Substitutions in a minibinder for a DUF38 domain-containing protein

The target is a DUF38 domain-containing protein from Caenorhabditis, possibly a single domain of it: MSRPLSYLSLKCVILFLEPHSRFKVIASMPSLKFADLAIPFHIHNLDLEQSKFKINQAEFKFDMVKIFNKDKTRYNEYFRLTINYITHEYLTAQESIEKAMWYLAKKLFRDNMIVTNLSLRSEGEVRLTWLPFDLKLKTHRLFVGQGASLIQAKQLTRDCDPTIQRV

The starting minibinder is: MSRETEERLEKVREYARAKDFPSAIRAYRELVASLSEEEANRAKTTGANIIAENGGSIEDILFILVFF

Co-folded model of the target and the binder:
Amino acid sequence: MSRPLSYLSLKCVILFLEPHSRFKVIASMPSLKFADLAIPFHIHNLDLEQSKFKINQAEFKFDMVKIFNKDKTRYNEYFRLTINYITHEYLTAQESIEKAMWYLAKKLFRDNMIVTNLSLRSEGEVRLTWLPFDLKLKTHRLFVGQGASLIQAKQLTRDCDPTIQRV
Amino acid sequence: MSRETEERLEKVREYARAKDFPSAIRAYRELVASLSEEEANRAKTTGANIIAENGGSIEDILFILVFF
């Protein structure tokens, strides 16, 4: 005789998962979707940059590689995604790195997320264009790099009052 | 790679060639679900390339790589 997991046991399992693992588990087991939506999503460290982001210890790095033919008159562009040192390269006639990152941000980041330490880093004081404009993150501590947009940082955390440091 | 795995992968290729990416992704999820973690990681790269080579969207490719 077997017993199904209780709703409370299921919630403990989901809450116990690292965010990266939680994303994969819910994607592979849709029956857990309702429980997942009812449980707060806590991220200890969220690092956001122009071509990569890191959720706790899980790093997602994006770049494009050009590979030329022998006479160097034509090239193919390969999209390269590296997840925790595992590199995936594939030929694509694609949208930009920013659109790929935007797609993932729309899928991974949601309004009920709580972030203990949020870090924004950029160059040239340019906003990160891949972040969805309407994204809000409930943040306790906010670290803004010298080249990152303070306006964007404050917009991301507009519904809370984080401790802010310019780093 | 097993003979069964190769047959399942050929089904994914058939769907992708027909531009039926939802079916290709569904068949691929079923294949990956039956593999070890090491086999699954290699299969994700293969699946992503099958989708990309047949003109699939970046969203479908990223879904396989990140969520499987």
């Amino acid at each position: 005789m077997s017993r199904p997991l209780s709703y409370l046991s299921l919630k403990c399992v989901i809450l116990f998962l690292e965010p990266h693992s939680r994303f994969k588990v819910i994607a592979s087991m849709p029956s857990l979707k309702f429980a997942d939506l009812a449980i707060p999503f806590h991220i200890h460290n969220l690092d956001l940059e122009q071509s990569k982001f890191k959720i706790n210890q899980a790093e997602f790095k994006f770049d494009m590689v050009k590979i030329f033919n022998k006479d160097k008159t034509r090239y193919n562009e390969y999209f390269r995604l590296t997840i925790n040192y595992i590199t995936h390269e594939y030929l694509t006639a694609q949208e930009s790195i920013e659109k790929a990152m935007w797609y993932l941000a729309k899928k991974l980041f949601r309004d009920n997320m709580i972030v203990t330490n949020l870090s924004l880093r950029s160059e040239g004081e340019v906003r990160l264009t891949w972040l969805p404009f309407d994204l809000k993150l409930k943040t306790h501590r906010l670290f803004v790099g010298q080249g990152a947009s303070l306006i964007q940082a404050k917009q991301l955390t507009r519904d809370c009052d984080p401790t802010i440091q310019r780093v | 790679m097993s003979r069964e795995t190769e047959e399942r992968l050929e089904k994914v290729r058939e769907y992708a060639r027909a531009k039926d990416f939802p079916s290709a992704i569904r068949a691929y999820r079923e294949l990956v679900a039956s593999l070890s973690e090491e086999e699954a990681n290699r299969a994700k790269t293969t699946g992503a390339n099958i989708i990309a080579e047949n003109g699939g969207s970046i969203e479908d490719i990223l879904f396989i790589l990140v969520f499987f």

Every structure and every effect on binding described here is a computer prediction, presumably a reasonable guess, and none has been measured.

What does F67M do to the starting design, where F67 in the binder's fourth helix rests against the target's F23, A27 and L108? It is predicted to diminish binding, and the variant has no reliable placement on the target. Methionine is hydrophobic too, but its flexible, unbranched chain may hold this nonpolar patch less firmly. The starting design remains the current lead.

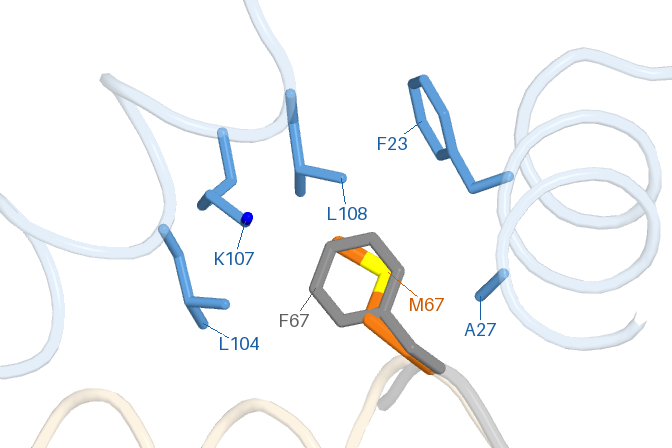
F67M beside target F23, A27 and L108, with the old side chain gray, the new one orange and target residues blue, as in all close-ups. Dashes in these pictures mark polar contacts in a single prediction; the description keeps to bonds found in a majority of the models.

How does I58L/L62D fare, when in the same helix I58 touches the target's Y90 and E95, and L62 its A100, Y103 and L104? The pair is predicted to be damaging and is dropped. How the variant would dock is uncertain. Burying a charged aspartate among nonpolar groups is the likelier problem, though this trial cannot separate the substitutions.

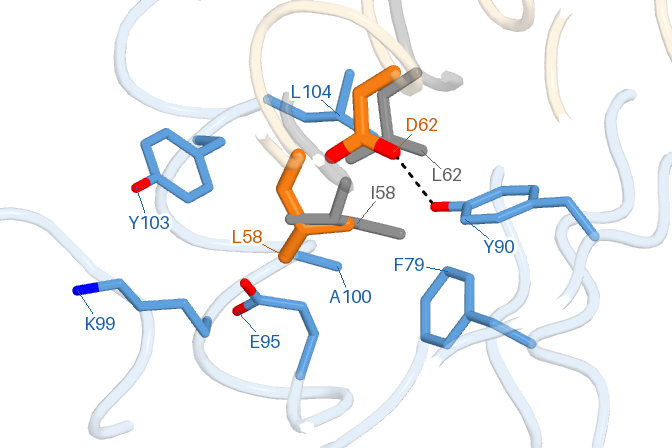
I58L/L62D with target Y90, E95, A100, Y103 and L104.

What comes of R29V/G56P, which replaces a second-helix arginine lying against the target's S28 and a loop glycine with no lasting target contact? Binding is predicted to diminish sharply, so neither is kept. No dependable binding arrangement emerges. Proline cannot take many of the backbone shapes open to glycine and may distort the loop leading into the fourth helix, but valine could share the blame.

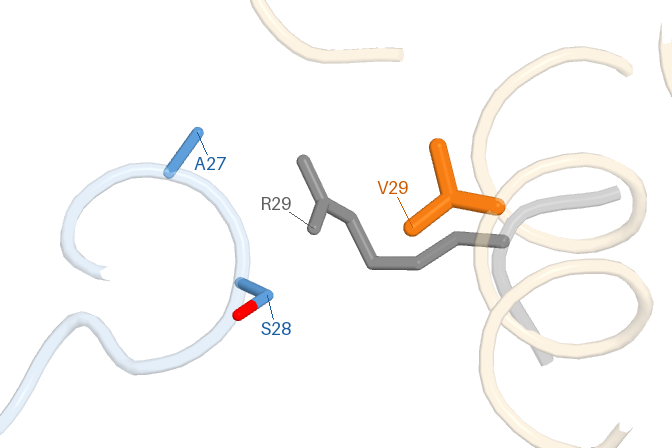
R29V, overlaid on the earlier design's pose, with target A27 and S28.

F63, in the binder's fourth helix, has no consistent contact with the target, so what does F63D do? It is predicted to boost binding, and the variant becomes the current lead. The aspartate lies against the target's Y103, hydrogen-bonds to it and forms a salt bridge with the target's K107. The gain probably comes from giving a hydroxyl and a positive charge a partner that phenylalanine could not supply.

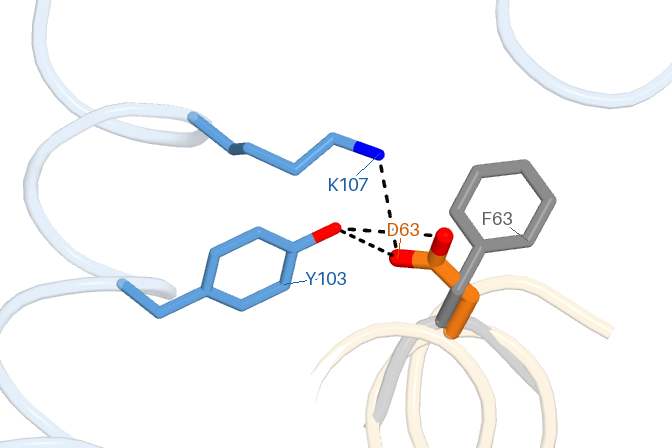
F63D with target Y103 and K107.

What happens with L62S, at the leucine that meets the target's A100, Y103 and L104? It is predicted to be severely damaging and is discarded. The binder no longer settles into a convincing position. Small, polar serine probably leaves this hydrophobic site underfilled.

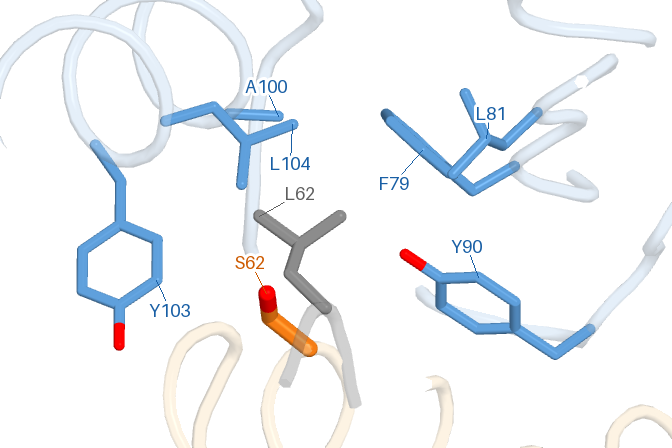
L62S, overlaid on the earlier design's pose, with target A100, Y103 and L104.

How does F67L compare with the current lead, whose F67 touches the target's F23, A27, K107 and L108? The substitution is predicted to be advantageous and joins F63D in the current lead. Leucine keeps these contacts except the one with L108, while the binder gains hydrogen bonds from R29 to the backbone of target A27 and from the backbone of V66 to target H20. More compact than phenylalanine and less flexible than methionine, leucine may let this end of the helix seat better.

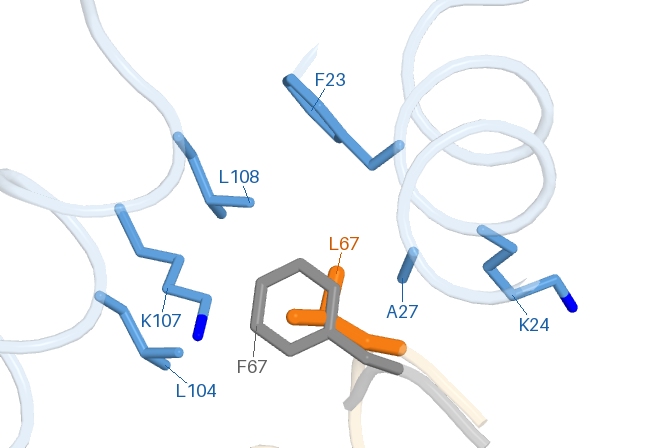
F67L with target F23, A27, K107 and L108.

What about T46A/G47M, at third-helix positions that do not regularly touch the target? Together they are predicted to boost binding, and both enter the current lead. Neither new residue makes a lasting target contact. Elsewhere, binder N41 comes to rest on target I86, binder K44 is no longer close to the like-charged target K24, and binder I58 leaves target Y90. Alanine and methionine favor helices more than threonine and glycine do, so the effect may be indirect, through a steadier or slightly shifted helix. Neither can be credited alone.

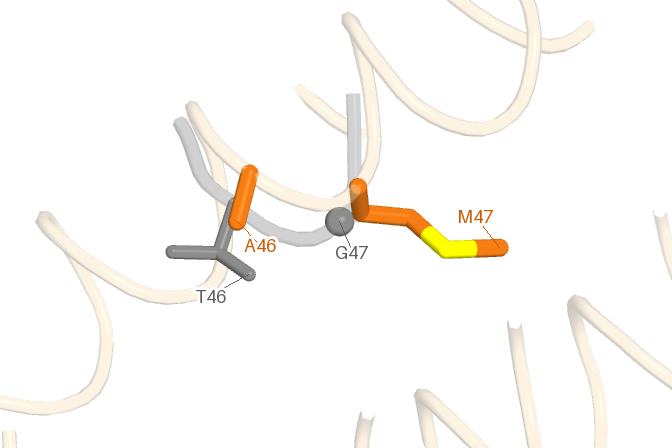
T46A/G47M, with no target residue near enough to be drawn.

What follows from L62F, which puts a ring in place of the leucine touching target A100, Y103 and L104? A large loss of binding is predicted, and leucine stays. The ring reaches the target's F62, F79 and L81 and keeps A100 and Y103, but loses L104. Binder N49 gains a hydrogen bond to the backbone of target L91, while binder D63 stops resting against target Y103. The extra bulk seems to disturb the helix's fit, despite the added neighbors.

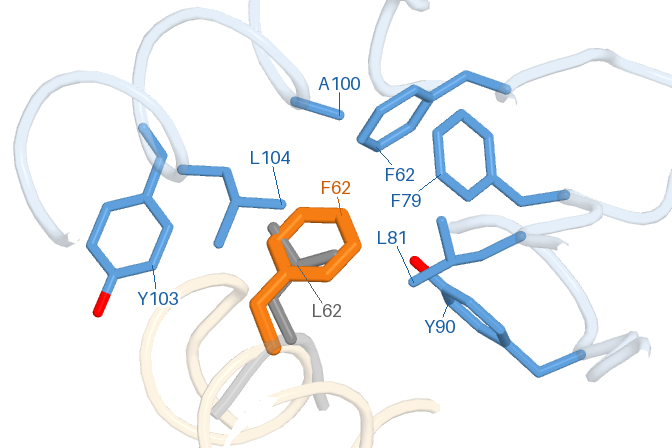
L62F in the binder with target F62, F79, L81, A100, Y103 and L104.

K44, in the binder's third helix, lies against the target's H88; what is the effect of K44L? It is predicted to diminish binding greatly and is not kept. The variant cannot be placed on the target with confidence. Lysine's long chain and water-friendly tip may suit this spot better than branched leucine, although one lost contact hardly explains so large a drop.

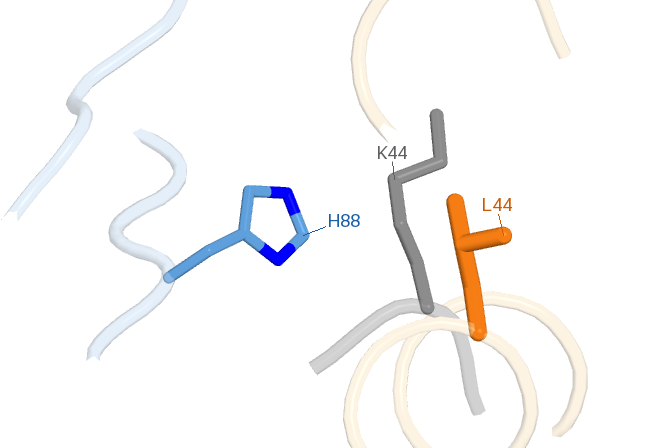
K44L with target H88.

How does I61V fare, shortening a fourth-helix residue that leans on the target's Y90? It is predicted to be damaging, so isoleucine stays. Valine still touches Y90, and binder I58 and L62 gain contacts with target Y90 and F79, respectively. These contacts do not explain the loss, though valine may cover the ring less fully.

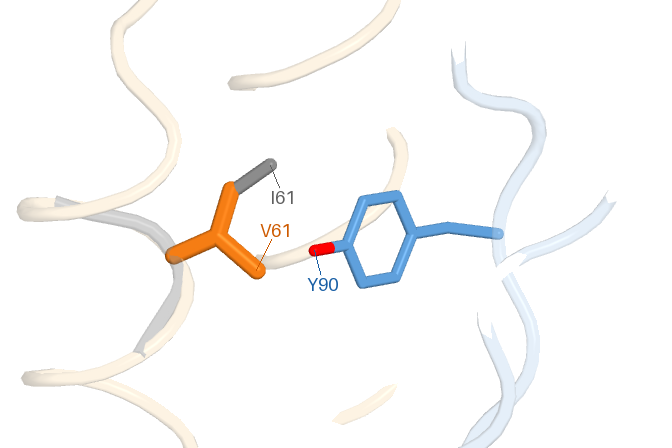
I61V with target Y90.

What does L67E bring, at the leucine touching target F23, A27 and K107? Binding is predicted to fall steeply, and the substitution is dropped. Glutamate gives up those partners for a salt bridge with the target's K24. Binder F68 moves from target A27 to F23, L104 and K107, and binder V66 loses its hydrogen bond to target H20. The salt bridge apparently cannot make up for displacing the end of the helix from its hydrophobic patch.

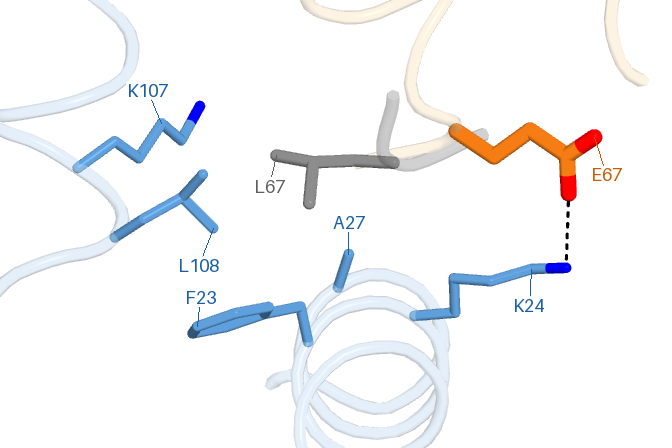
L67E with target F23, K24, A27 and K107.

And F68Y, at the binder's terminal residue, which rests on the target's A27? It is predicted to be tolerated, with little change either way, and the current lead keeps phenylalanine. Tyrosine makes the same contact, and its hydroxyl seems to add nothing.

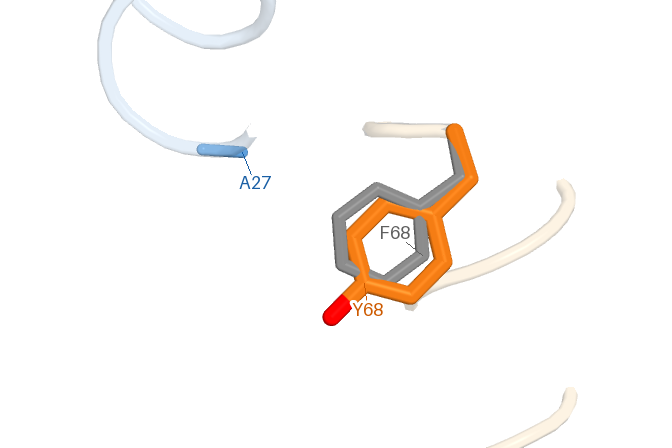
F68Y with target A27.

What does R29L do, now that binder R29 only grazes the target's A27 and S28? Predicted binding is essentially unchanged, and arginine is retained. Leucine has no lasting target contact, which suggests that this position contributes little to the current lead.

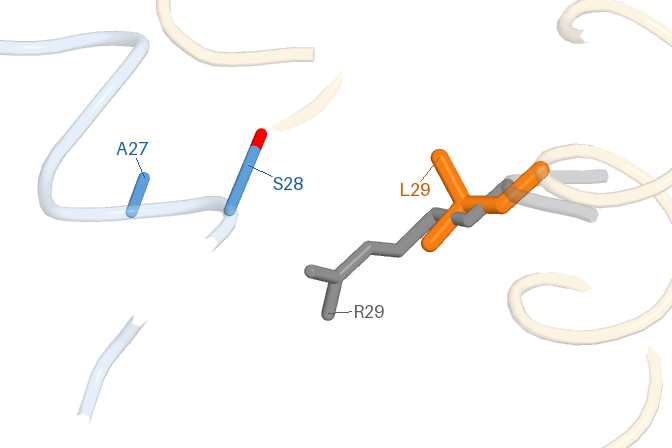
R29L with target A27 and S28.

How does V66I fare, when binder V66 sits against target F60 and L104 and its backbone hydrogen-bonds to target H20? It is predicted to be highly damaging, and valine stays. Isoleucine keeps F60 and L104 and adds the target's L81 and I83, but the H20 bond disappears. Binder N49 gains a hydrogen bond to the backbone of target L91, and binder I58 touches target Y90. The site may be too snug for an extra carbon, forcing the helix to shift.

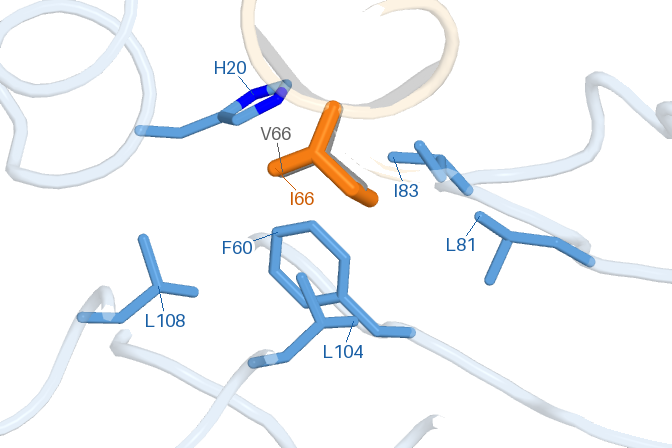
V66I with target H20, F60, L81, I83 and L104.

What comes of R29K/A48R, where R29 brushes target A27 and S28, and A48 in the third helix sits against target Y90? The pair is predicted to diminish binding strongly and is set aside. K29 just skims A27, while R48 touches the target's Y90 and H88 and hydrogen-bonds to H88. However, binder N41 loses target I86, and binder K44 and T45 both lose H88. The long arginine plausibly pries the third helix off the target's strand, though it is not tried alone.

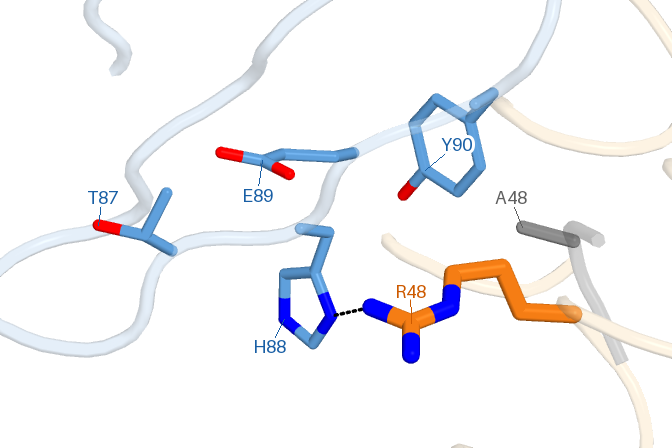
A48R with target H88 and Y90.

What about L62F/F68M, changing both the leucine on target A100, Y103 and L104 and the terminal ring on target A27? This combination is predicted to be damaging, and the current lead stands. The new phenylalanine keeps the leucine's partners and adds target F79, methionine makes no regular contact, and binder D63 again stops resting against target Y103. Crowding at position 62 is a likely cause, given L62F alone, but the contacts do not show why the loss is milder here.

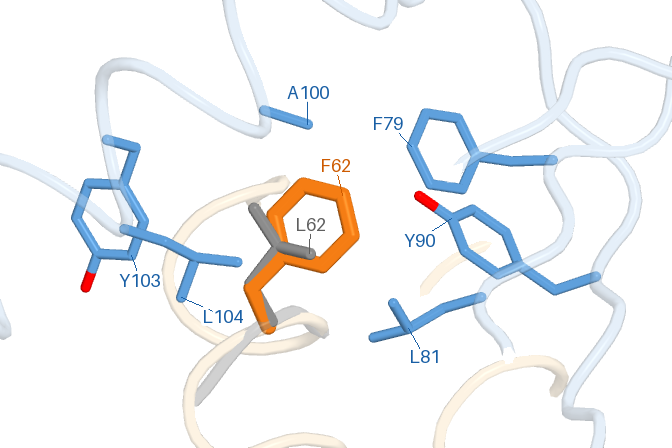
L62F with target F79, A100, Y103 and L104.

How does N41R/I61V turn out, when binder N41 touches target I86 and binder I61 touches target Y90? Binding is predicted to diminish, and neither is adopted. Arginine finds no stable partner, valine moves to target L91, and binder L65 gains target E89. Binder K44 and T45 lose target H88, and binder N49 loses its hydrogen bond to the backbone of target E89. The third helix seems to slip, but I61V alone is also unfavorable, so the part played by N41R is unclear.

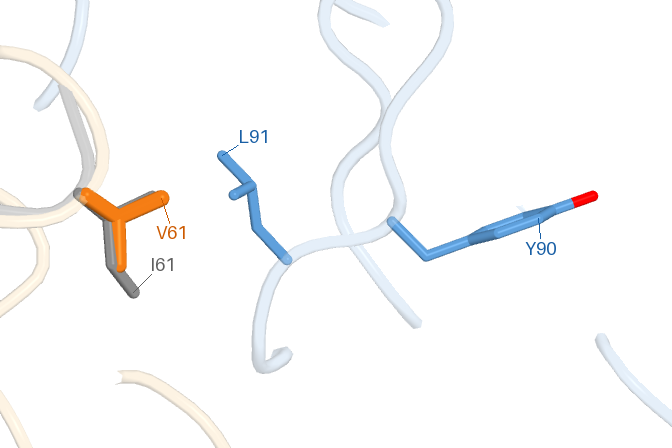
I61V with target Y90 and L91.

The best design overall carries T46A/G47M/F63D/F67L, has a confidently modelled interface and is predicted to bind far better than the start: MSRETEERLEKVREYARAKDFPSAIRAYRELVASLSEEEANRAKTAMANIIAENGGSIEDILDILVLF

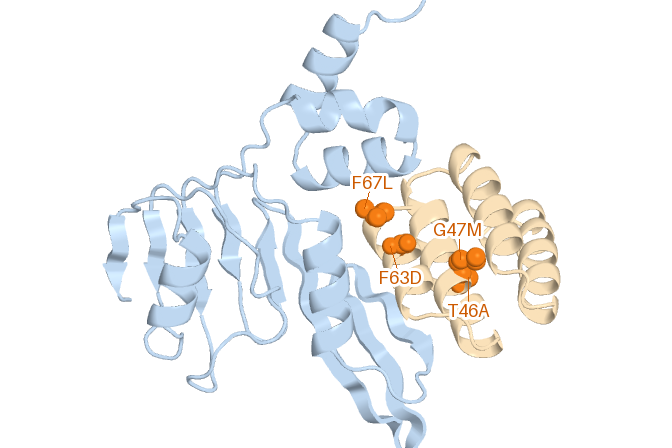
The final complex, with the target pale blue, the binder pale orange and the side chains that differ from the start as orange spheres.

What, then, does this target want from a binder? The predictions favor closely fitted aliphatic side chains along the binder's fourth helix: I61 on target Y90, L62 on target A100, Y103 and L104, V66 on target F60 and L104, and L67 on target F23, A27 and K107. Binder L65, never varied, lies on target L81 and H88. Beside this hydrophobic face, they favor aspartate at binder position 63, paired with target Y103 and K107.

In the binder's third helix, they favor keeping K44 against target H88, a small A48 against target Y90, and the hydrogen bonds from T45 to target H88 and from N49 to the backbone of target E89, with alanine and methionine together at 46 and 47. Binder positions 29 and 68 allow some latitude. The predictions argue against polar or aromatic residues at 62, glutamate or methionine at 67, leucine at 44, shortening 61 and enlarging 66, even where a substitution brings new contacts.